# Shaping a nanobody against an ArsR family regulator

The target is a DNA-binding transcriptional regulator of the ArsR family, from Actinomycetota.

Target sequence: MTAATGTGRRDRVPPHPDMRDIGLQQVLEALVDPVRRRIVAELYAAREDLSCGTIDLPVSKSTATHHFHVLREAGLIRQHYAGTSRMNALRREEFEERFPGLLRAVVTGHDEG

Starting nanobody, numbered sequentially along its chain: QVQLAETGGGLVQPGGARTLSCAASESIRDLARVGWYRQAPGKPRELVAEITITGRTNYGDSLKGRFTISRDNAANTVNLQMNNLAPEDTALYYCNANERTGTRDTNYWGQGTQVTVSS

Every structure and every shift in binding described here is a computational prediction, unconfirmed by measurement.

## CDR1 and CDR2

Is the nanobody with p.Thr52Lys, in CDR2, a better, worse or equal binder compared with the start? Worse, the prediction says. Threonine and lysine both rest against target Ala45, but elsewhere the candidate loses contacts, including the salt bridge from binder Asp105 to target Arg92. A long, charged side chain may fit poorly here and shift the loops. The start remains the working design, the one that each new candidate builds on.

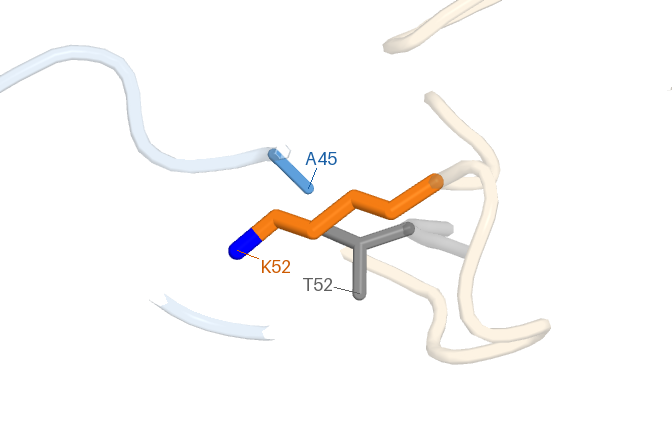
The p.Thr52Lys site beside target Ala45, with the old side chain in gray, the new one in orange and the target in blue. In every panel, a dashed line is a polar contact in that particular model; some don't hold up in repeat predictions, and the text doesn't count them.

Is binding preserved, improved or reduced after p.Arg29Lys in CDR1? It is predicted to be preserved. Binder Arg29 lies against target His110 and hydrogen-bonds to it through its backbone, while lysine finds no lasting partner. Those contacts appear dispensable here, but with no gain, the working design keeps arginine.

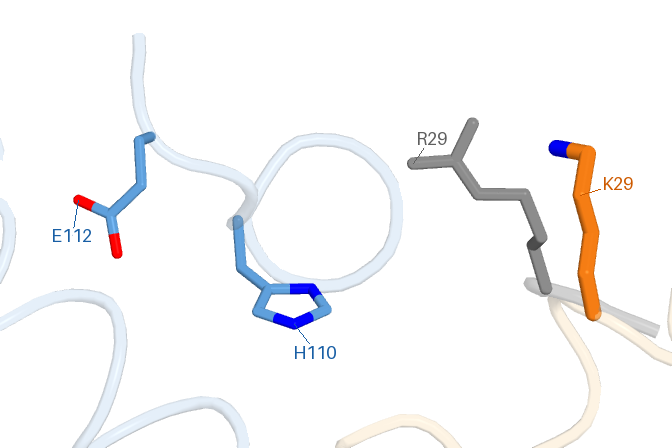
The p.Arg29Lys site with target His110 and Glu112.

Which way does affinity move with p.Arg29Ser in CDR1 and p.Thr54Asp in CDR2? Sharply downward in the prediction, and the candidate cannot be placed reliably on the target. Before the change, binder Arg29 touches target His110, and binder Thr54 hydrogen-bonds to target Glu42. Aspartate would put a negative charge beside that glutamate, a plausible source of trouble, though the two mutations cannot be separated.

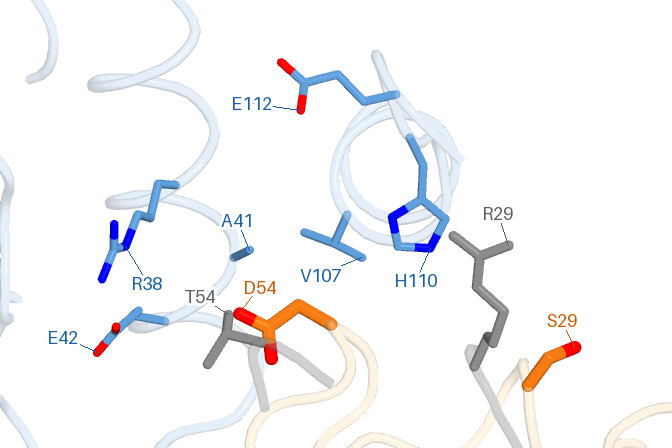
The p.Arg29Ser and p.Thr54Asp sites with target residues including Arg38, Glu42 and His110.

Weaker or stronger: the binder with p.Arg29Thr in CDR1 and p.Glu50Tyr in CDR2? Weaker, as modelled. Binder position 29 leaves target His110 and only grazes target Thr108. Tyrosine still touches target Arg47 but cannot form the salt bridge that glutamate makes with it. Since the lysine candidate tolerates losing the contacts at position 29, the missing charge pair is the likelier cause.

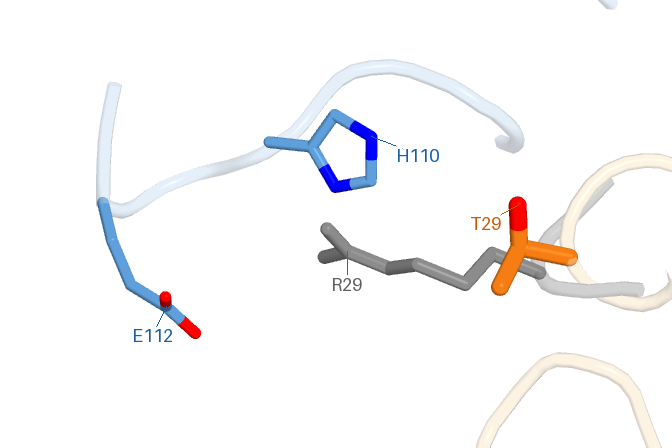
The p.Arg29Thr site with target His110 and Glu112.

Would ordering p.Asp30Asn, in CDR1, give you a better binder? No, the prediction is for an equivalent one. Asparagine stays against target Thr108 but drops aspartate's hydrogen bond to target His110. Neither that bond nor the negative charge seems essential.

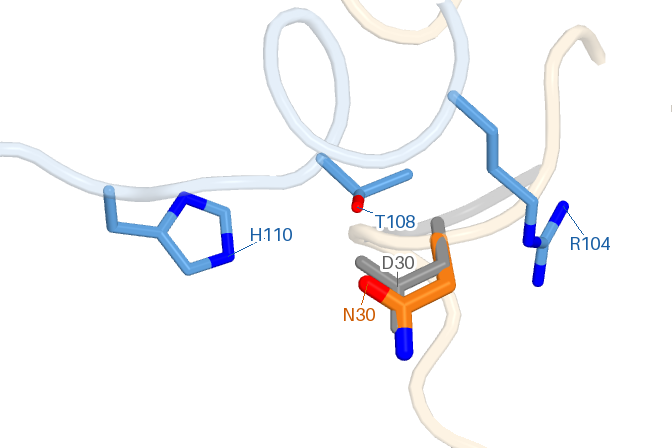
The p.Asp30Asn site with target Arg104, Thr108 and His110.

Is p.Thr54Ile, in CDR2, better than the working design, worse or the same? Its predicted binding is far worse. Binder Thr54 nestles against target Arg38, Ala41 and Glu42, hydrogen-bonding to the glutamate. Isoleucine loses that bond and trades target Arg38 for His110, while binder Arg29 and Asp30 lose contacts of their own. The larger, nonpolar side chain may disturb how both loops sit.

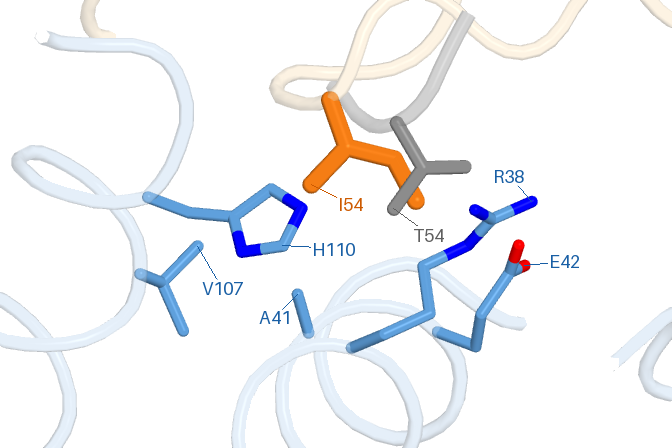
The p.Thr54Ile site among target Arg38, Ala41, Glu42, Val107 and His110.

## CDR3 and its neighbouring loops

Do p.Asp30Leu in CDR1 and p.Thr103Leu in CDR3 preserve, improve or reduce binding? They preserve it in the model. Each leucine keeps its predecessor's packing partners: target Thr108 for binder position 30, and target Glu93 and Glu96 for position 103. Aspartate's hydrogen bond to target His110 again goes without evident cost. Neither mutation is carried forward from this candidate.

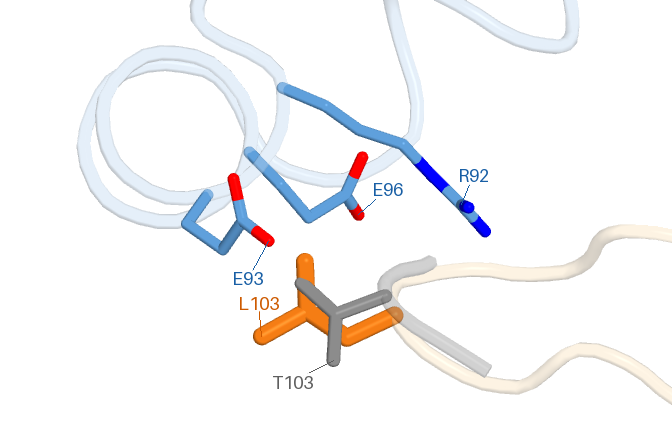
The p.Thr103Leu site with target Arg92, Glu93 and Glu96.

Where does affinity go with p.Asp30Gly in CDR1 and p.Thr54Val in CDR2? Computed affinity stays about where it is. Glycine gives up target Thr108 and His110 but makes a backbone hydrogen bond to target Arg104. Valine touches the same residues as isoleucine and also lacks the hydrogen bond to target Glu42, so losing that bond is unlikely to explain the isoleucine result alone. Valine's threonine-like size may matter more, or the glycine may compensate.

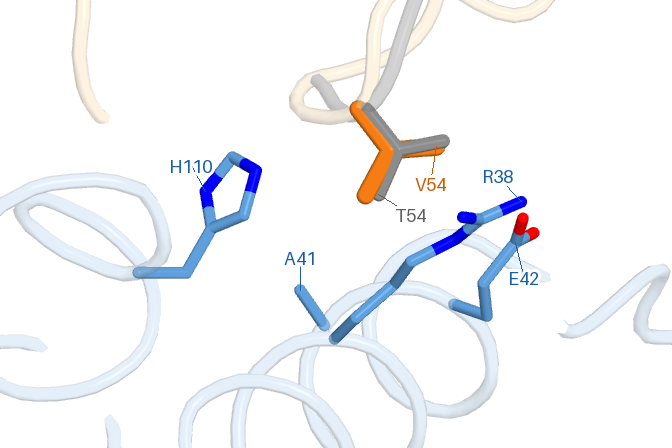
The p.Thr54Val site with target Arg38, Ala41, Glu42 and His110.

Does p.Arg104Trp, in the binder's CDR3, make binding weaker or stronger? Weaker, by prediction. The backbone of binder Arg104 hydrogen-bonds to target Arg92, which tryptophan merely brushes. A side-chain swap can cost a backbone bond, perhaps in this case because the bulky ring changes how the loop lies.

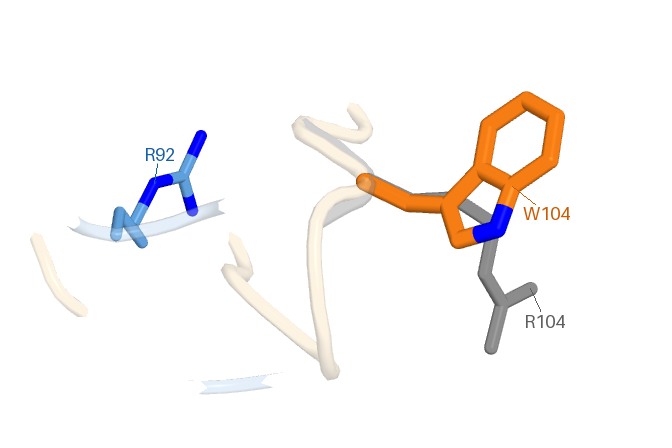
The binder's p.Arg104Trp site beside target Arg92.

Would you get a better binder by ordering p.Ile53Leu in CDR2? Yes, a better one is predicted. Isoleucine leans on target Val107 and His110, whereas leucine settles against target Tyr44 and Ala45. The two side chains are equal in size but branch at different points, so the gain probably comes from a closer fit to that helix. This candidate becomes the working design.

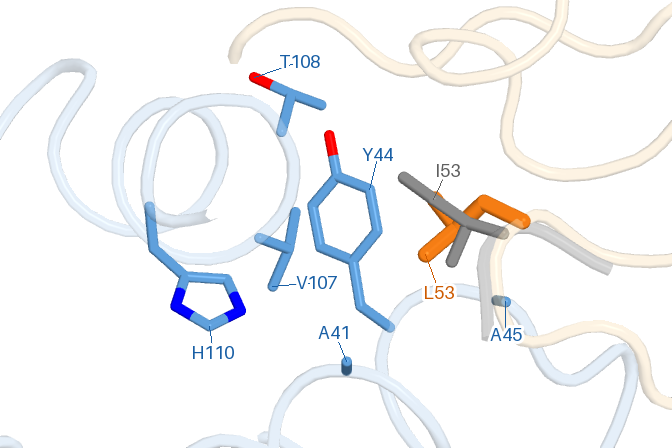
The p.Ile53Leu site with target residues including Tyr44, Ala45, Val107 and His110.

Is a candidate with p.Leu53Gly and p.Arg56Thr, both in CDR2, better, worse or the same? Far worse in the prediction, with no trustworthy bound arrangement. Glycine removes the side chain that meets target Tyr44 and Ala45. Threonine replaces an arginine that forms a salt bridge with target Glu42 and a hydrogen bond to the backbone of target Thr54. Either loss, or both, could be responsible.

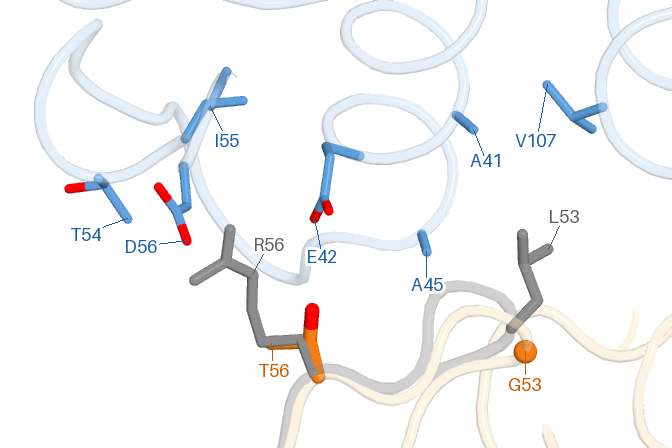
The p.Leu53Gly and p.Arg56Thr candidate laid onto the earlier design's pose, with target residues including Glu42, Ala45 and Thr54.

Is binding preserved, improved or reduced following p.Thr101Val in CDR3? Preserved, as computed. Both of these similarly shaped side chains lie against target Arg104, suggesting that the hydroxyl adds little. The working design keeps threonine.

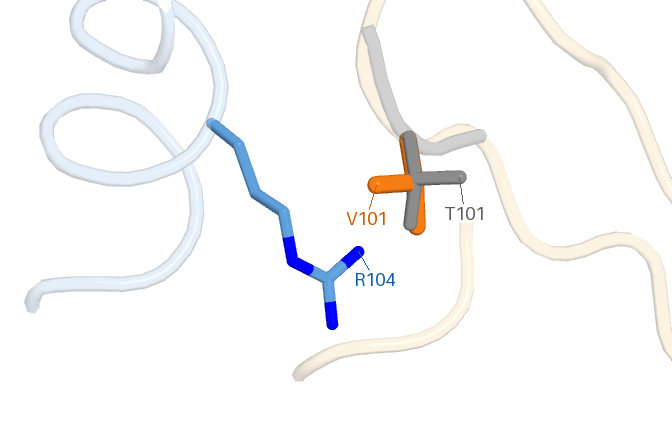
The p.Thr101Val site beside target Arg104.

In which direction do p.Asp30Leu in CDR1 and p.Asn58Tyr in CDR2 move affinity? Upward, the model predicts. Leucine keeps the contact with target Thr108, and tyrosine lightly reaches target Ala46 and Arg47, where asparagine has no stable partner. Binder Arg29 also gains hydrogen bonds to the backbone of target Thr108 and Gly109, and binder Leu53 picks up target Val107. The earlier neutral candidate containing Leu30 hints that tyrosine matters, but neither mutation is tested alone. Both enter the working design.

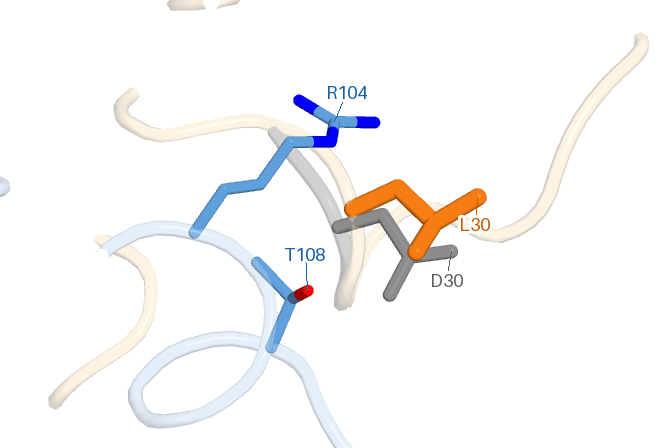
The p.Asp30Leu site with target Arg104 and Thr108.

Stronger or weaker: the binder with p.Leu30Thr in CDR1 and p.Arg100Ser in CDR3? Much weaker, by prediction. Threonine only skims target Arg104 and Thr108, and binder Arg29 loses its hydrogen bonds. Serine stays on target Tyr44 and hydrogen-bonds to target Arg92, but lacks arginine's side-chain bond to the target Tyr44 backbone and its backbone bond to target Arg104. Position 30 tolerates several other residues, so suspicion falls on the loss of binder Arg100, without proof.

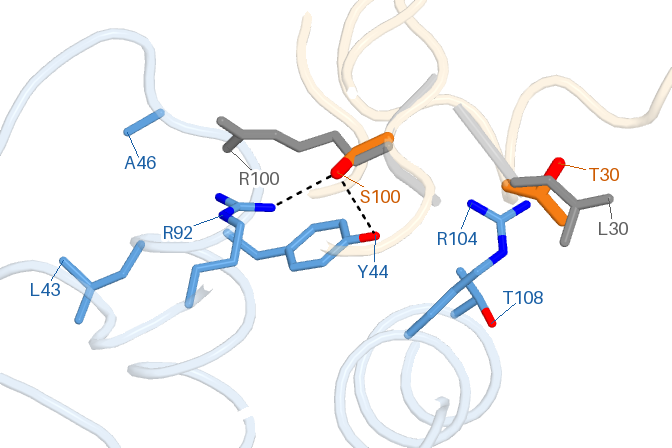
The p.Leu30Thr and p.Arg100Ser sites with target residues including Tyr44, Arg92, Arg104 and Thr108.

## Loop positions set back from the target

Would an order for p.Gly55Asp, in CDR2, bring a better binder? No, it is expected to be about equivalent. Neither residue holds a contact with the target. Binder Arg29 loses its bonds to the backbone of target Thr108 and Gly109, again suggesting that its contacts are optional. Glycine stays.

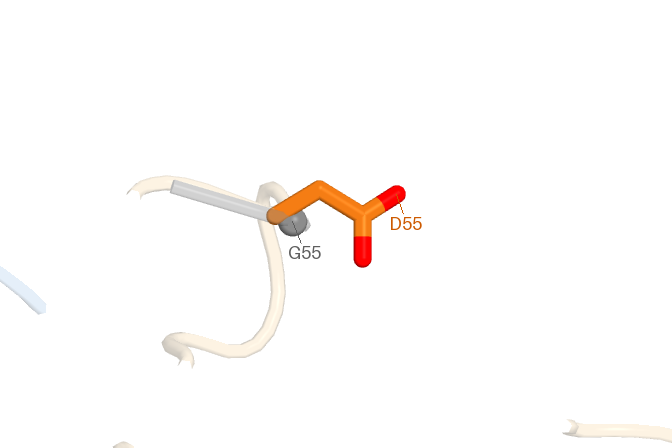
The p.Gly55Asp site, with no target residue close enough to draw.

Is p.Asn98Leu, in CDR3, better, worse or the same for binding? Better, according to the prediction. Neither side chain steadily touches the target, so direct contact does not explain the gain. Elsewhere, binder Arg56 now meets target Leu50, and binder Tyr58 rests on target Arg47 and hydrogen-bonds to its backbone. Leucine may help seat the loops from within the nanobody. It joins the working design.

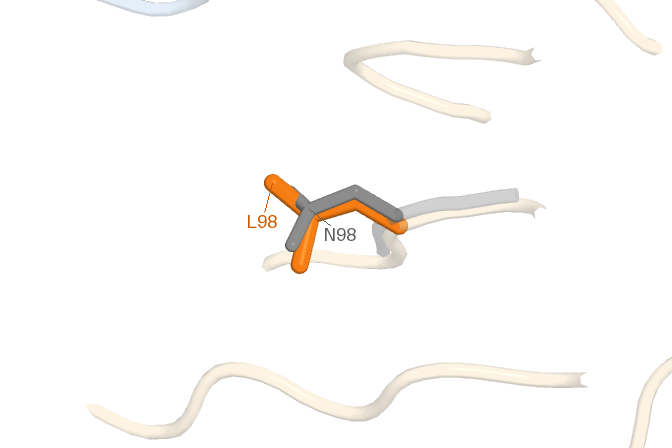
The p.Asn98Leu site, with no target residue within drawing range.

## Facing target Arg47 and Arg92

Does p.Arg33Phe, in CDR1, leave binding preserved, improved or reduced? Reduced, in the model. Binder Arg33 sits close to the like charge of target Arg47, yet it also hydrogen-bonds to the backbone of target Ala45 and Ala46. Phenylalanine touches all of these residues but cannot make the bonds, and binder Tyr58 loses its bond to target Arg47. The hydrogen bonds apparently outweigh any charge repulsion.

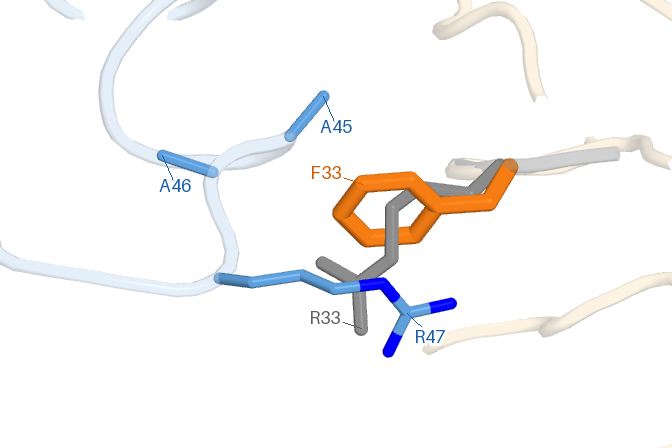
The p.Arg33Phe site with target Ala45, Ala46 and Arg47.

Which way does affinity shift with p.Thr103Leu alone, in CDR3? It is predicted to stay put. Leucine keeps target Glu93 and Glu96 and adds target Arg92, while binder Arg104 loses its backbone bond to that same arginine. The gain and loss may cancel, and the mutation is left out.

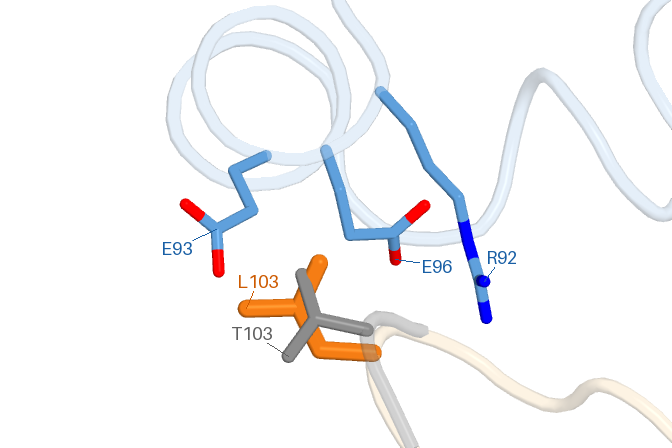
The p.Thr103Leu site among target Arg92, Glu93 and Glu96.

Weaker or stronger: the binder with p.Arg33Ile in CDR1? Weaker, as computed. Isoleucine contacts target Ala45 and Arg47 but, like phenylalanine, offers no side-chain hydrogen bonds to the target backbone. Binder Tyr58 also lets go of target Arg47, and binder Arg56 of target Leu50. Nonpolar contact seems a poor substitute for arginine, which stays.

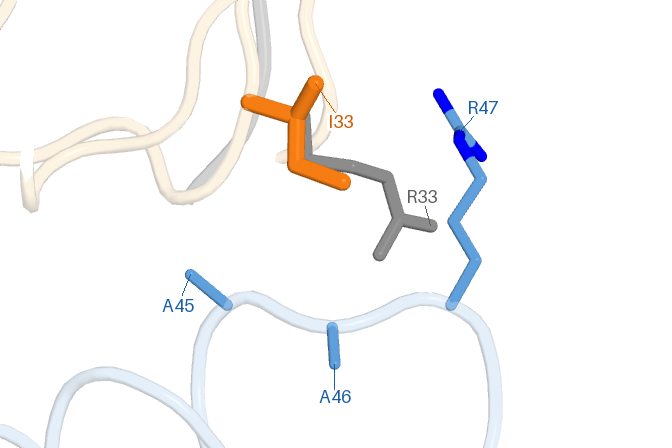
The p.Arg33Ile site with target Ala45, Ala46 and Arg47.

## The whole interface

The best design overall carries p.Asp30Leu, p.Ile53Leu, p.Asn58Tyr and p.Asn98Leu. It is predicted to bind far better than the start, and its interface is modelled with confidence.

Final sequence: QVQLAETGGGLVQPGGARTLSCAASESIRLLARVGWYRQAPGKPRELVAEITLTGRTYYGDSLKGRFTISRDNAANTVNLQMNNLAPEDTALYYCNALERTGTRDTNYWGQGTQVTVSS

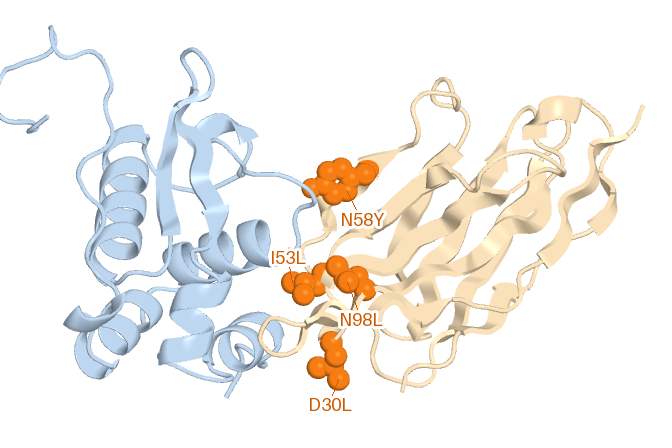
The final complex, with the target in pale blue, the binder in pale orange and the side chains that differ from the start as orange spheres.

The predictions favor a binder that grips the target from Ala41 to Glu48 with both nonpolar fit and hydrogen bonds. At binder position 53, leucine suits the patch formed by target Tyr44, Ala45 and Val107. Arginines at binder positions 33 and 100 reach the target backbone despite nearby positive charges, with the clearest evidence at 33. Binder position 54 appears to need a side chain about the size of threonine, and leucine is favored at 98 even without direct contact.

Around that core, binder Glu50 and Arg56 pair with target Arg47 and Glu42, and binder Tyr58 lies against and hydrogen-bonds to target Arg47 and Glu48, though these positions are changed only alongside others. Binder Glu99 and Asp105, never varied, form salt bridges with target Arg104 and Arg92. Binder positions 29, 30, 55, 101 and 103 each accept at least one substitution with little predicted effect.

The predictions argue against nonpolar replacements at binder position 33, lysine at 52, isoleucine at 54 and tryptophan at 104. More tentatively, they disfavor an acid at 54, glycine at 53, and giving up the charged side chains at 50, 56 or 100.